The binder covers a surface of 4-hydroxy-4-methyl-2-oxoglutarate aldolase formed by two helical stretches and a neighbouring loop. The helices present nonpolar side chains among polar and charged ones, and the loop carries two lysines. The binder is an 86-residue miniprotein that meets this surface mainly through its first two helices.

Target sequence: MTVSTADLWDERGPELESIALNFGDFGAKDSFSGPARTVRCYQDNALAKSTLSQPSDGAVLIIDGGGSIATALMGDMIAELAVSNGWAGVVINGAVRDRVALSSMGLGIKALASNPRKSAKTGEGELDVTLEIGGATIRPGAMVFADPDGVVVEK

Starting binder: SRREELKRLEKTLKGFVESDEESFNESVPKFSKKQIKTILELNKIIFNFFQKNLKKYEDLGVSEEAKENLKKYKEILEGMEEKIKQ

Computed backbone of the complex, before any changes:
């Protein structure tokens, strides 16, 4: 990504929405972009796990975990799948675990916090739905841009 | 390198088999048939990922442990199929 999200906002702001959440960077890449894929889940990472195990063409997976930081939705094993399958990054309205291992992976990872407690794996949730998080609407296929200032998405 | 990629793949497979074996033994018995069907479908996707990717590295010699882990993963899927039939 050759342009910062702040510069992108200055140039294209009417076409963008900003996700107003306090993200941290947990992966080795603090700048990444790609078309959105979406998952909605709550303390259950089965859908995210299976989605990241499929090939991607440089997509960014947006995981709406409802803002819960009580369980981690992604750890080092799932992140390895994301790297292997060519995902540009993952943006998580929720928590991760294994942050030392994650920090060396060639993947963009935005998340709210870390927590060592693992999620359930029942498969409850929704794939490829429009998300409403942080005051932004994220439609599947919309371009996502992330850097140290935050995350913006095309309307 | 290709050999380092294979090592990471084999380690990740082992971790998933251990996690999914734990889930099959401890969580799945409490699930409805609908929940088991959902998890089975998702885990087939993950199984296919490992099967395909291990095949890419056959020329380097996939470890016997990884071959056994892939077999264990398949057995877990078959166990879920059996629970649906009950």
């Amino acid at each position: 990504m050759t342009v910062s999200t702040a510069d992108l906002w200055d140039e294209r702001g009417p076409e963008l929405e900003s996700i107003a959440l306090n993200f941290g960077d947990f992966g080795a890449k603090d700048s990444f972009s790609g078309p959105a894929r979406t998952v909605r889940c709550y303390q259950d990472n089965a859908l995210a796990k299976s989605t990241l195990s499929q090939p991607s063409d440089g997509a960014v997976l947006i995981i709406d975990g409802g803002g819960s930081i009580a369980t981690a939705l992604m750890g080092d094993m799932i992140a390895e799948l994301a790297v292997s399958n060519g995902w540009a990054g993952v943006v998580i309205n929720g928590a991760v675990r294994d942050r030392v291992a994650l920090s060396s992976m060639g993947l963009g990872i935005k998340a709210l916090a870390s927590n060592p407690r693992k999620s359930a794996k029942t498969g409850e949730g929704e794939l490829d739905v429009t998300l409403e998080i942080g005051g932004a609407t994220i439609r599947p296929g919309a371009m996502v841009f992330a850097d140290p200032d935050g995350v913006v998405v095309e309307k | 390198s290709r050999r380092e990629e294979l090592k990471r793949l084999e380690k990740t497979l082992k971790g998933f088999v251990e996690s999914d074996e734990e889930s099959f033994n401890e969580s799945v018995p409490k699930f409805s048939k609908k929940q088991i069907k959902t998890i089975l479908e998702l885990n087939k996707i993950i199984f296919n990922f490992f099967q395909k990717n291990l095949k890419k590295y056959e020329d380097l010699g996939v470890s016997e442990e990884a071959k056994e882990n892939l077999k264990k993963y398949k057995e877990i899927l078959e166990g879920m199929e059996e629970k649906i039939k009950q």

All structures and binding effects here are computed, with no experimental measurements. Each trial is compared with the parent, meaning the best design so far.

## Trial 1: G15M and F16I

In binder helix 1, G15 grazes target M77, while F16 rests against target K49, M77, I78 and L81. The predicted affinity with G15M and F16I falls far below the parent's. The variant cannot be placed reliably on the target, and neither replacement can be blamed alone.

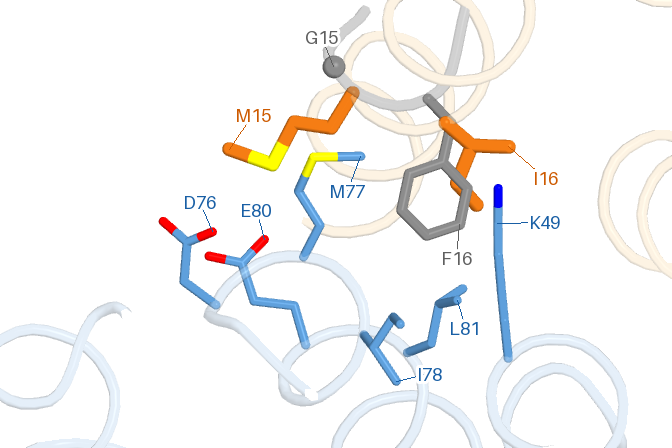
G15M and F16I, with old side chains in gray, new ones in orange, and target residues including K49, M77, I78 and L81 in blue. Only one of the repeated predictions is pictured each time, with dashes for its possible hydrogen bonds; the text follows the consensus of the predictions, so the two can differ.

## Trial 2: T12L and I39L

Binder T12, in helix 1, only brushes target M77, E80 and L81; I39, in helix 2, lies against target K121 and T122. Together, T12L and I39L are expected to improve binding, and both are carried forward. L12 settles onto the residues that threonine brushed, whereas L39 makes only light contact. Better nonpolar packing at position 12 is a plausible reason, though the pair does not isolate it.

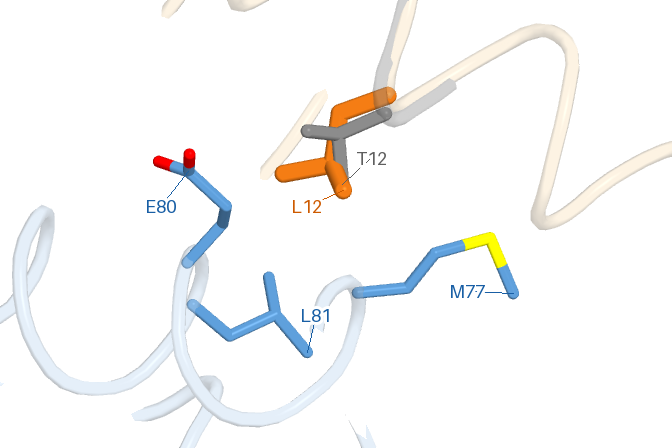
T12L beside target M77, E80 and L81.

## Trial 3: E22Q and F49K

Binder E22, in helix 1, forms a salt bridge with target K118, and F49, in helix 2, covers target L81, S84 and N85. Following E22Q and F49K, the complex is predicted to be much less stable. No dependable bound arrangement emerges. Removing a charge pair and putting a charge beside a leucine could both contribute.

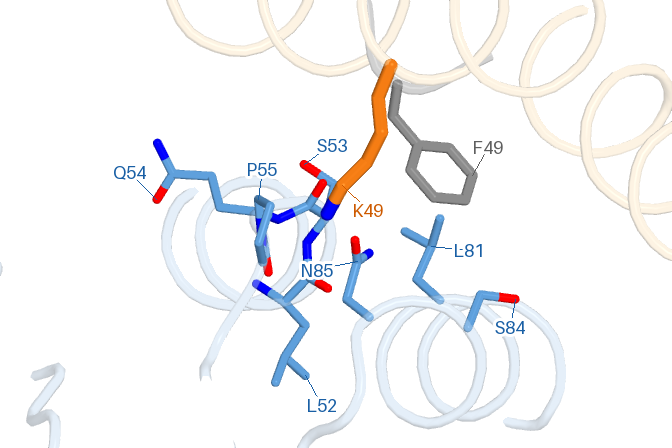
F49K, overlaid on the parent's pose, near target L81, S84 and N85.

## Trial 4: F31Y

F31, in a binder loop, leans on target T122. With F31Y, the modelled association is about on par with the parent's, and phenylalanine stays. Tyrosine makes the same contact, so its hydroxyl apparently adds little.

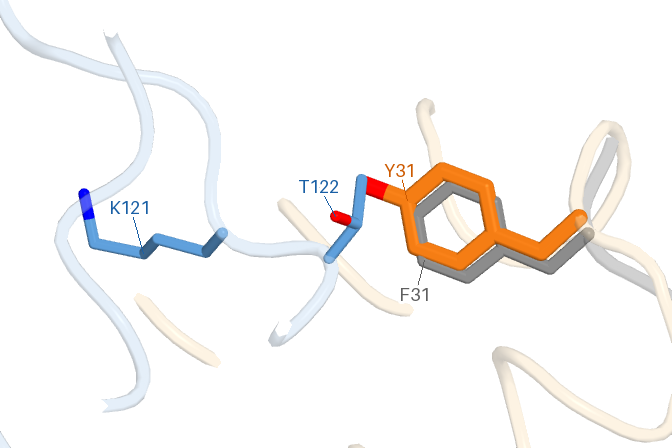
F31Y beside target K121 and T122.

## Trial 5: F16I and I46T

F16I removes the ring lying on target K49, M77, I78 and L81, while I46T alters a helix 2 contact with target K49 and S50. In the prediction, the pair seems to hurt binding badly, and the binder's placement is uncertain. F16I is shared with trial 1, suggesting that the smaller, beta-branched isoleucine substitutes poorly for the ring.

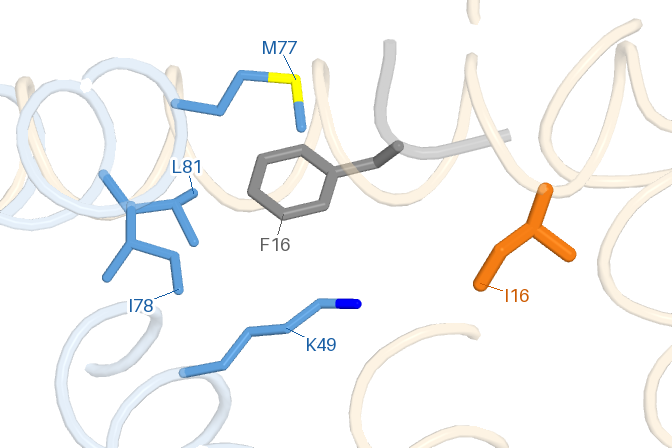
F16I, overlaid on the parent's pose, near target K49, M77, I78 and L81.

## Trial 6: F16Y and L42P

F16Y adds a hydroxyl to that same ring, and L42P replaces a helix 2 leucine seated on target A46, L47 and S50. The computed affinity trails the parent's by a wide margin, with no trustworthy bound structure. Proline lacks the backbone hydrogen that a helix needs and may distort helix 2, so tyrosine cannot be judged separately.

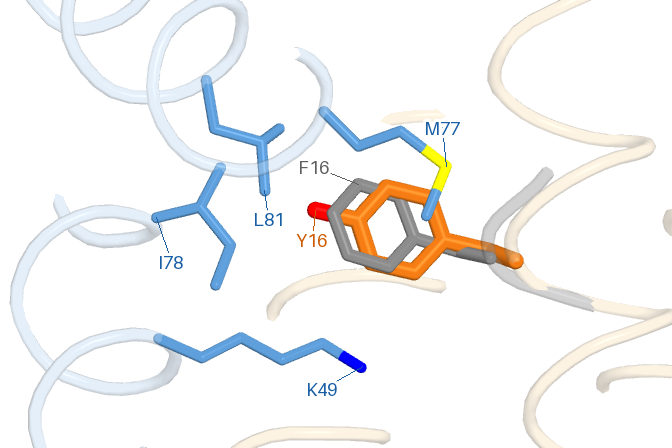
F16Y among target K49, M77, I78 and L81.

## Trial 7: L12R

Binder L12 sits against target M77, E80 and L81. L12R is expected to weaken binding greatly, and the model finds no convincing placement. Although arginine could in principle pair with target E80, its long, charged side chain probably suits the neighbouring methionine and leucine poorly.

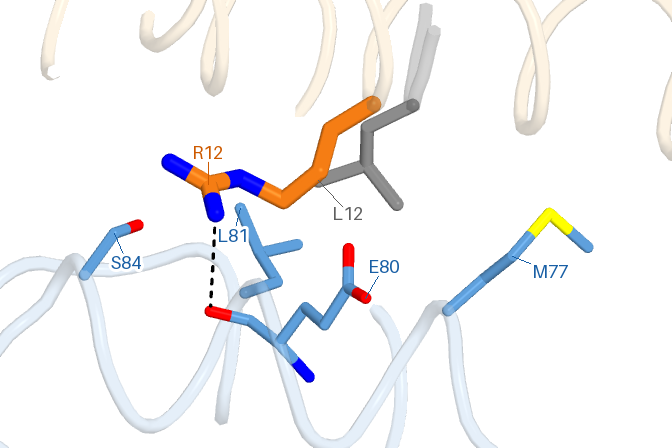
L12R near target M77, E80, L81 and S84.

## Trial 8: F49Q

Binder F49 spans target L81, S84 and N85. Following F49Q, the modelled complex is less stable. Glutamine lies against target P55 instead, and binder I46 picks up target S53. These contacts apparently do not make up for losing a broad nonpolar ring over target L81.

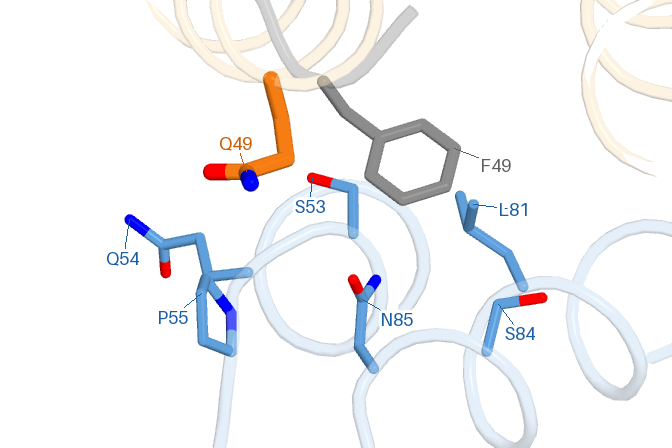
F49Q with target P55, L81, S84 and N85.

## Trial 9: R8K and G15S

In binder helix 1, R8 forms a salt bridge with target E80, and G15 skims target M77. With R8K and G15S, predicted association is disfavored relative to the parent. K8 hardly reaches target E80, and although S15 presses on target M77, binder F16 loses target I78. Either loss could account for the result.

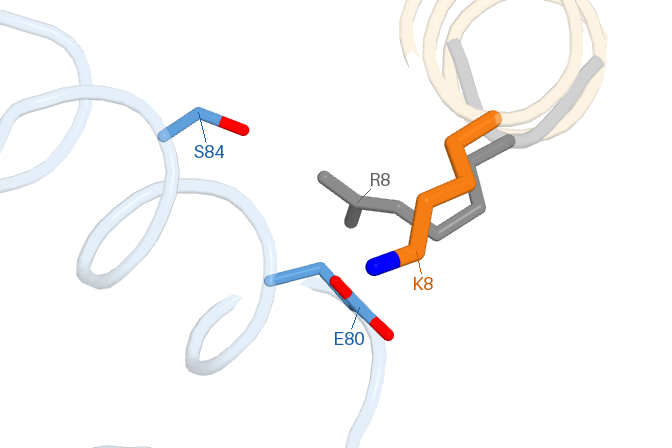
R8K near target E80 and S84.

## Trial 10: L12Y and F49Y

Binder L12 contacts target M77, E80 and L81, and binder F49 contacts target L81, S84 and N85. As modelled, L12Y with F49Y seems to hurt binding. Neither tyrosine can be located with confidence, so contacts offer no explanation.

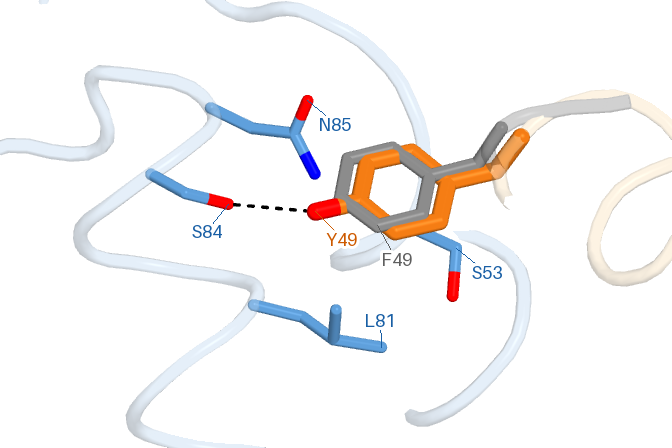
F49Y beside target S53, L81, S84 and N85.

## Trial 11: S19E

S19, in binder helix 1, just reaches target K121. The predicted affinity conferred by S19E far exceeds the parent's, and this variant becomes the parent. Glutamate lies along target K121 and forms salt bridges with both it and target K49. The gain likely comes from a negative charge with enough reach to meet these lysines.

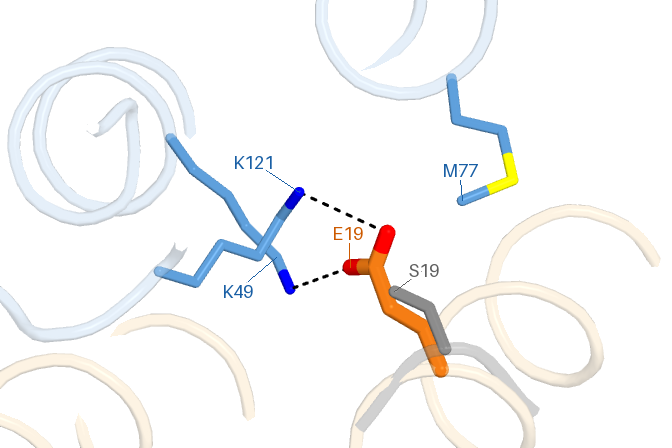
S19E with target K49, M77 and K121.

## Trial 12: L12F

Binder L12 nestles against target M77, E80 and L81. L12F is expected to weaken binding sharply. The ring keeps only target E80, and binder F49 loses contact with target S53. Shape seems to matter as well as hydrophobicity, since the rigid ring misses the nonpolar partners that leucine reaches.

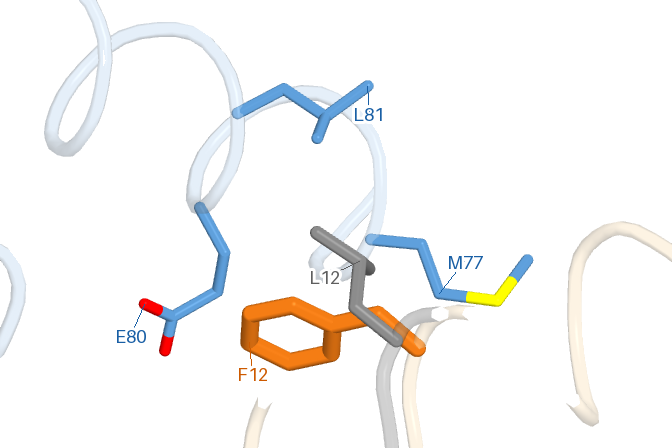
L12F beside target M77, E80 and L81.

## Trial 13: S23T and I46T

S23, in binder helix 1, has no lasting target contact, while I46 rests on target K49 and S50. Following S23T and I46T, the complex is predicted to be more stable, and both replacements are kept.

T23 grazes target K121, and T46 retains target K49 while hydrogen bonding to target S53. Binder I45 gains target S50, though F49 loses target S53. The hydrogen bond may explain the gain, but the two effects are not separated. Tolerance of T46 here also points toward F16I as the trouble in trial 5.

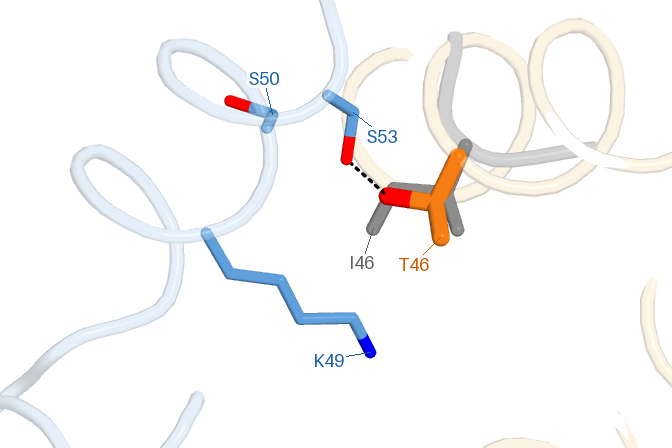
I46T with target K49, S50 and S53.

## Trial 14: L12P and E19D

Binder L12 covers target M77, E80 and L81, and in this parent E19 lies along target K121 and pairs with its charge. With L12P and E19D, computed association is less favorable than the parent's. P12 loses target L81, and the shorter D19 pairs with target K118 instead. Helix 2 gains contacts, but these apparently cannot offset the altered packing, the switched salt bridge or possible strain from proline.

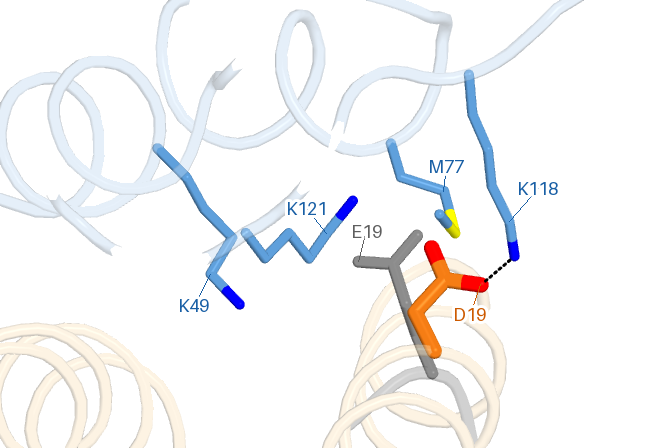
E19D among target K49, M77, K118 and K121.

## Trial 15: L39I

Binder L39 lightly touches target A46, K121 and T122. L39I, which restores the starting residue, seems to matter little for predicted binding, and leucine stays. Isoleucine makes the same faint contacts, supporting T12L as the useful replacement in trial 2.

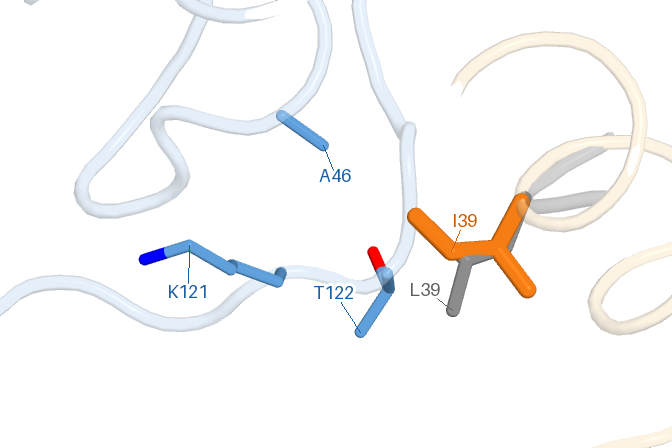
L39I near target A46, K121 and T122.

## Trial 16: F16W

Binder F16 still lies on target K49, M77, I78 and L81. The modelled affinity with F16W roughly equals that of the parent, which is retained. Tryptophan keeps those partners and adds target K121. Binder N43 gains a hydrogen bond to target K49, and E19 gains a salt bridge to target K118 but no longer lies along K121. The gains and the loss may cancel.

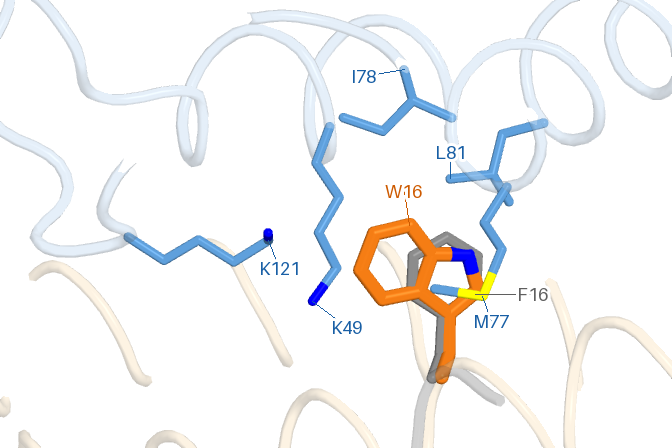
F16W among target K49, M77, I78, L81 and K121.

## Trial 17: F16M and L42A

F16M replaces the same ring with a flexible chain, and L42A shortens the leucine on target A46, L47 and S50. The pair is expected to weaken binding. M16 keeps the ring's partners, but A42 only skims target A46 and S50. Binder E19 and L39 gain packing against target M77 and K121, respectively. Lost bulk at position 42 is a likely cost, though methionine may contribute.

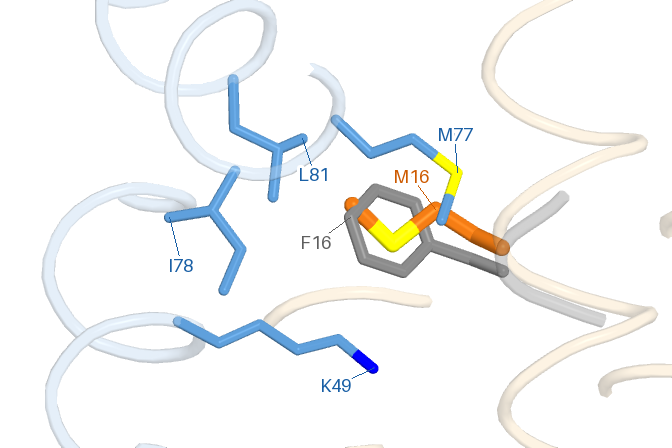
F16M beside target K49, M77, I78 and L81.

## Trial 18: F49H and F50W

In binder helix 2, F49 covers target L81, S84 and N85, while F50 brushes target L81. Following F49H and F50W, the computed complex is far less stable. W50 settles on target L81, but H49 moves to target Q54 and P55, and binder I45 and T46 lose their packing against target S50 and K49. The more polar histidine and bulkier tryptophan may together unseat this stretch of helix.

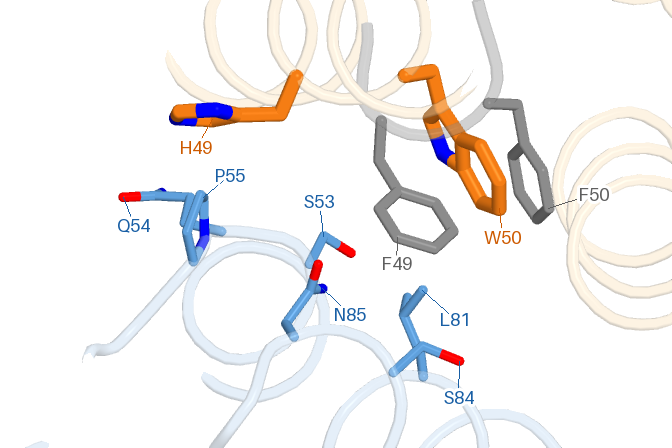
F49H and F50W with target Q54, P55, L81, S84 and N85.

## The resulting design

The best design overall carries T12L, S19E, S23T, I39L and I46T, and is predicted to bind far better than the start.

Final binder: SRREELKRLEKLLKGFVEEDEETFNESVPKFSKKQIKTLLELNKITFNFFQKNLKKYEDLGVSEEAKENLKKYKEILEGMEEKIKQ

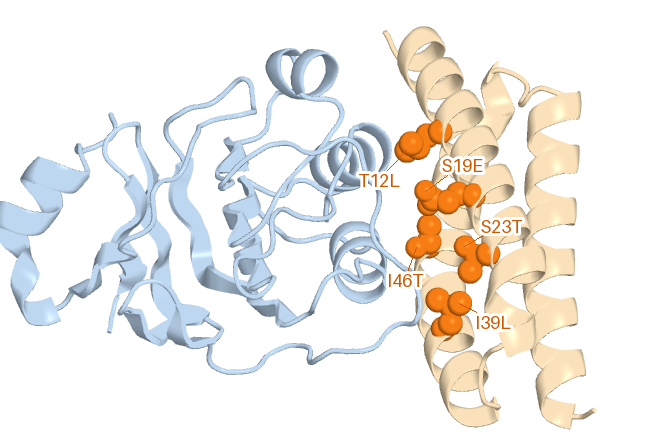
The whole final complex, with the target in pale blue, the binder in pale orange, and side chains that differ from the start as orange spheres.

The predictions favor nonpolar cover for the target helix bearing M77, I78 and L81: leucine at binder position 12, phenylalanine or tryptophan at 16, and phenylalanine at 49. Leucine at 42 appears to suit target A46, L47 and S50, although it is only ever replaced alongside another residue.

Around this core, they favor acidic side chains facing the target's lysines. Binder E19 pairs with target K121, D20 with target K49, and E22 with target K118. Threonine at 46, favored together with T23, offers a hydroxyl to target S53, while binder positions 31 and 39 tolerate the conservative replacements tried.

The changes to avoid, on these predictions, are arginine or an aromatic ring at binder position 12 and a polar side chain at 49. Paired replacements also caution, less directly, against isoleucine at 16, alanine at 42, proline in the interface helices, and giving up the salt bridges to the target.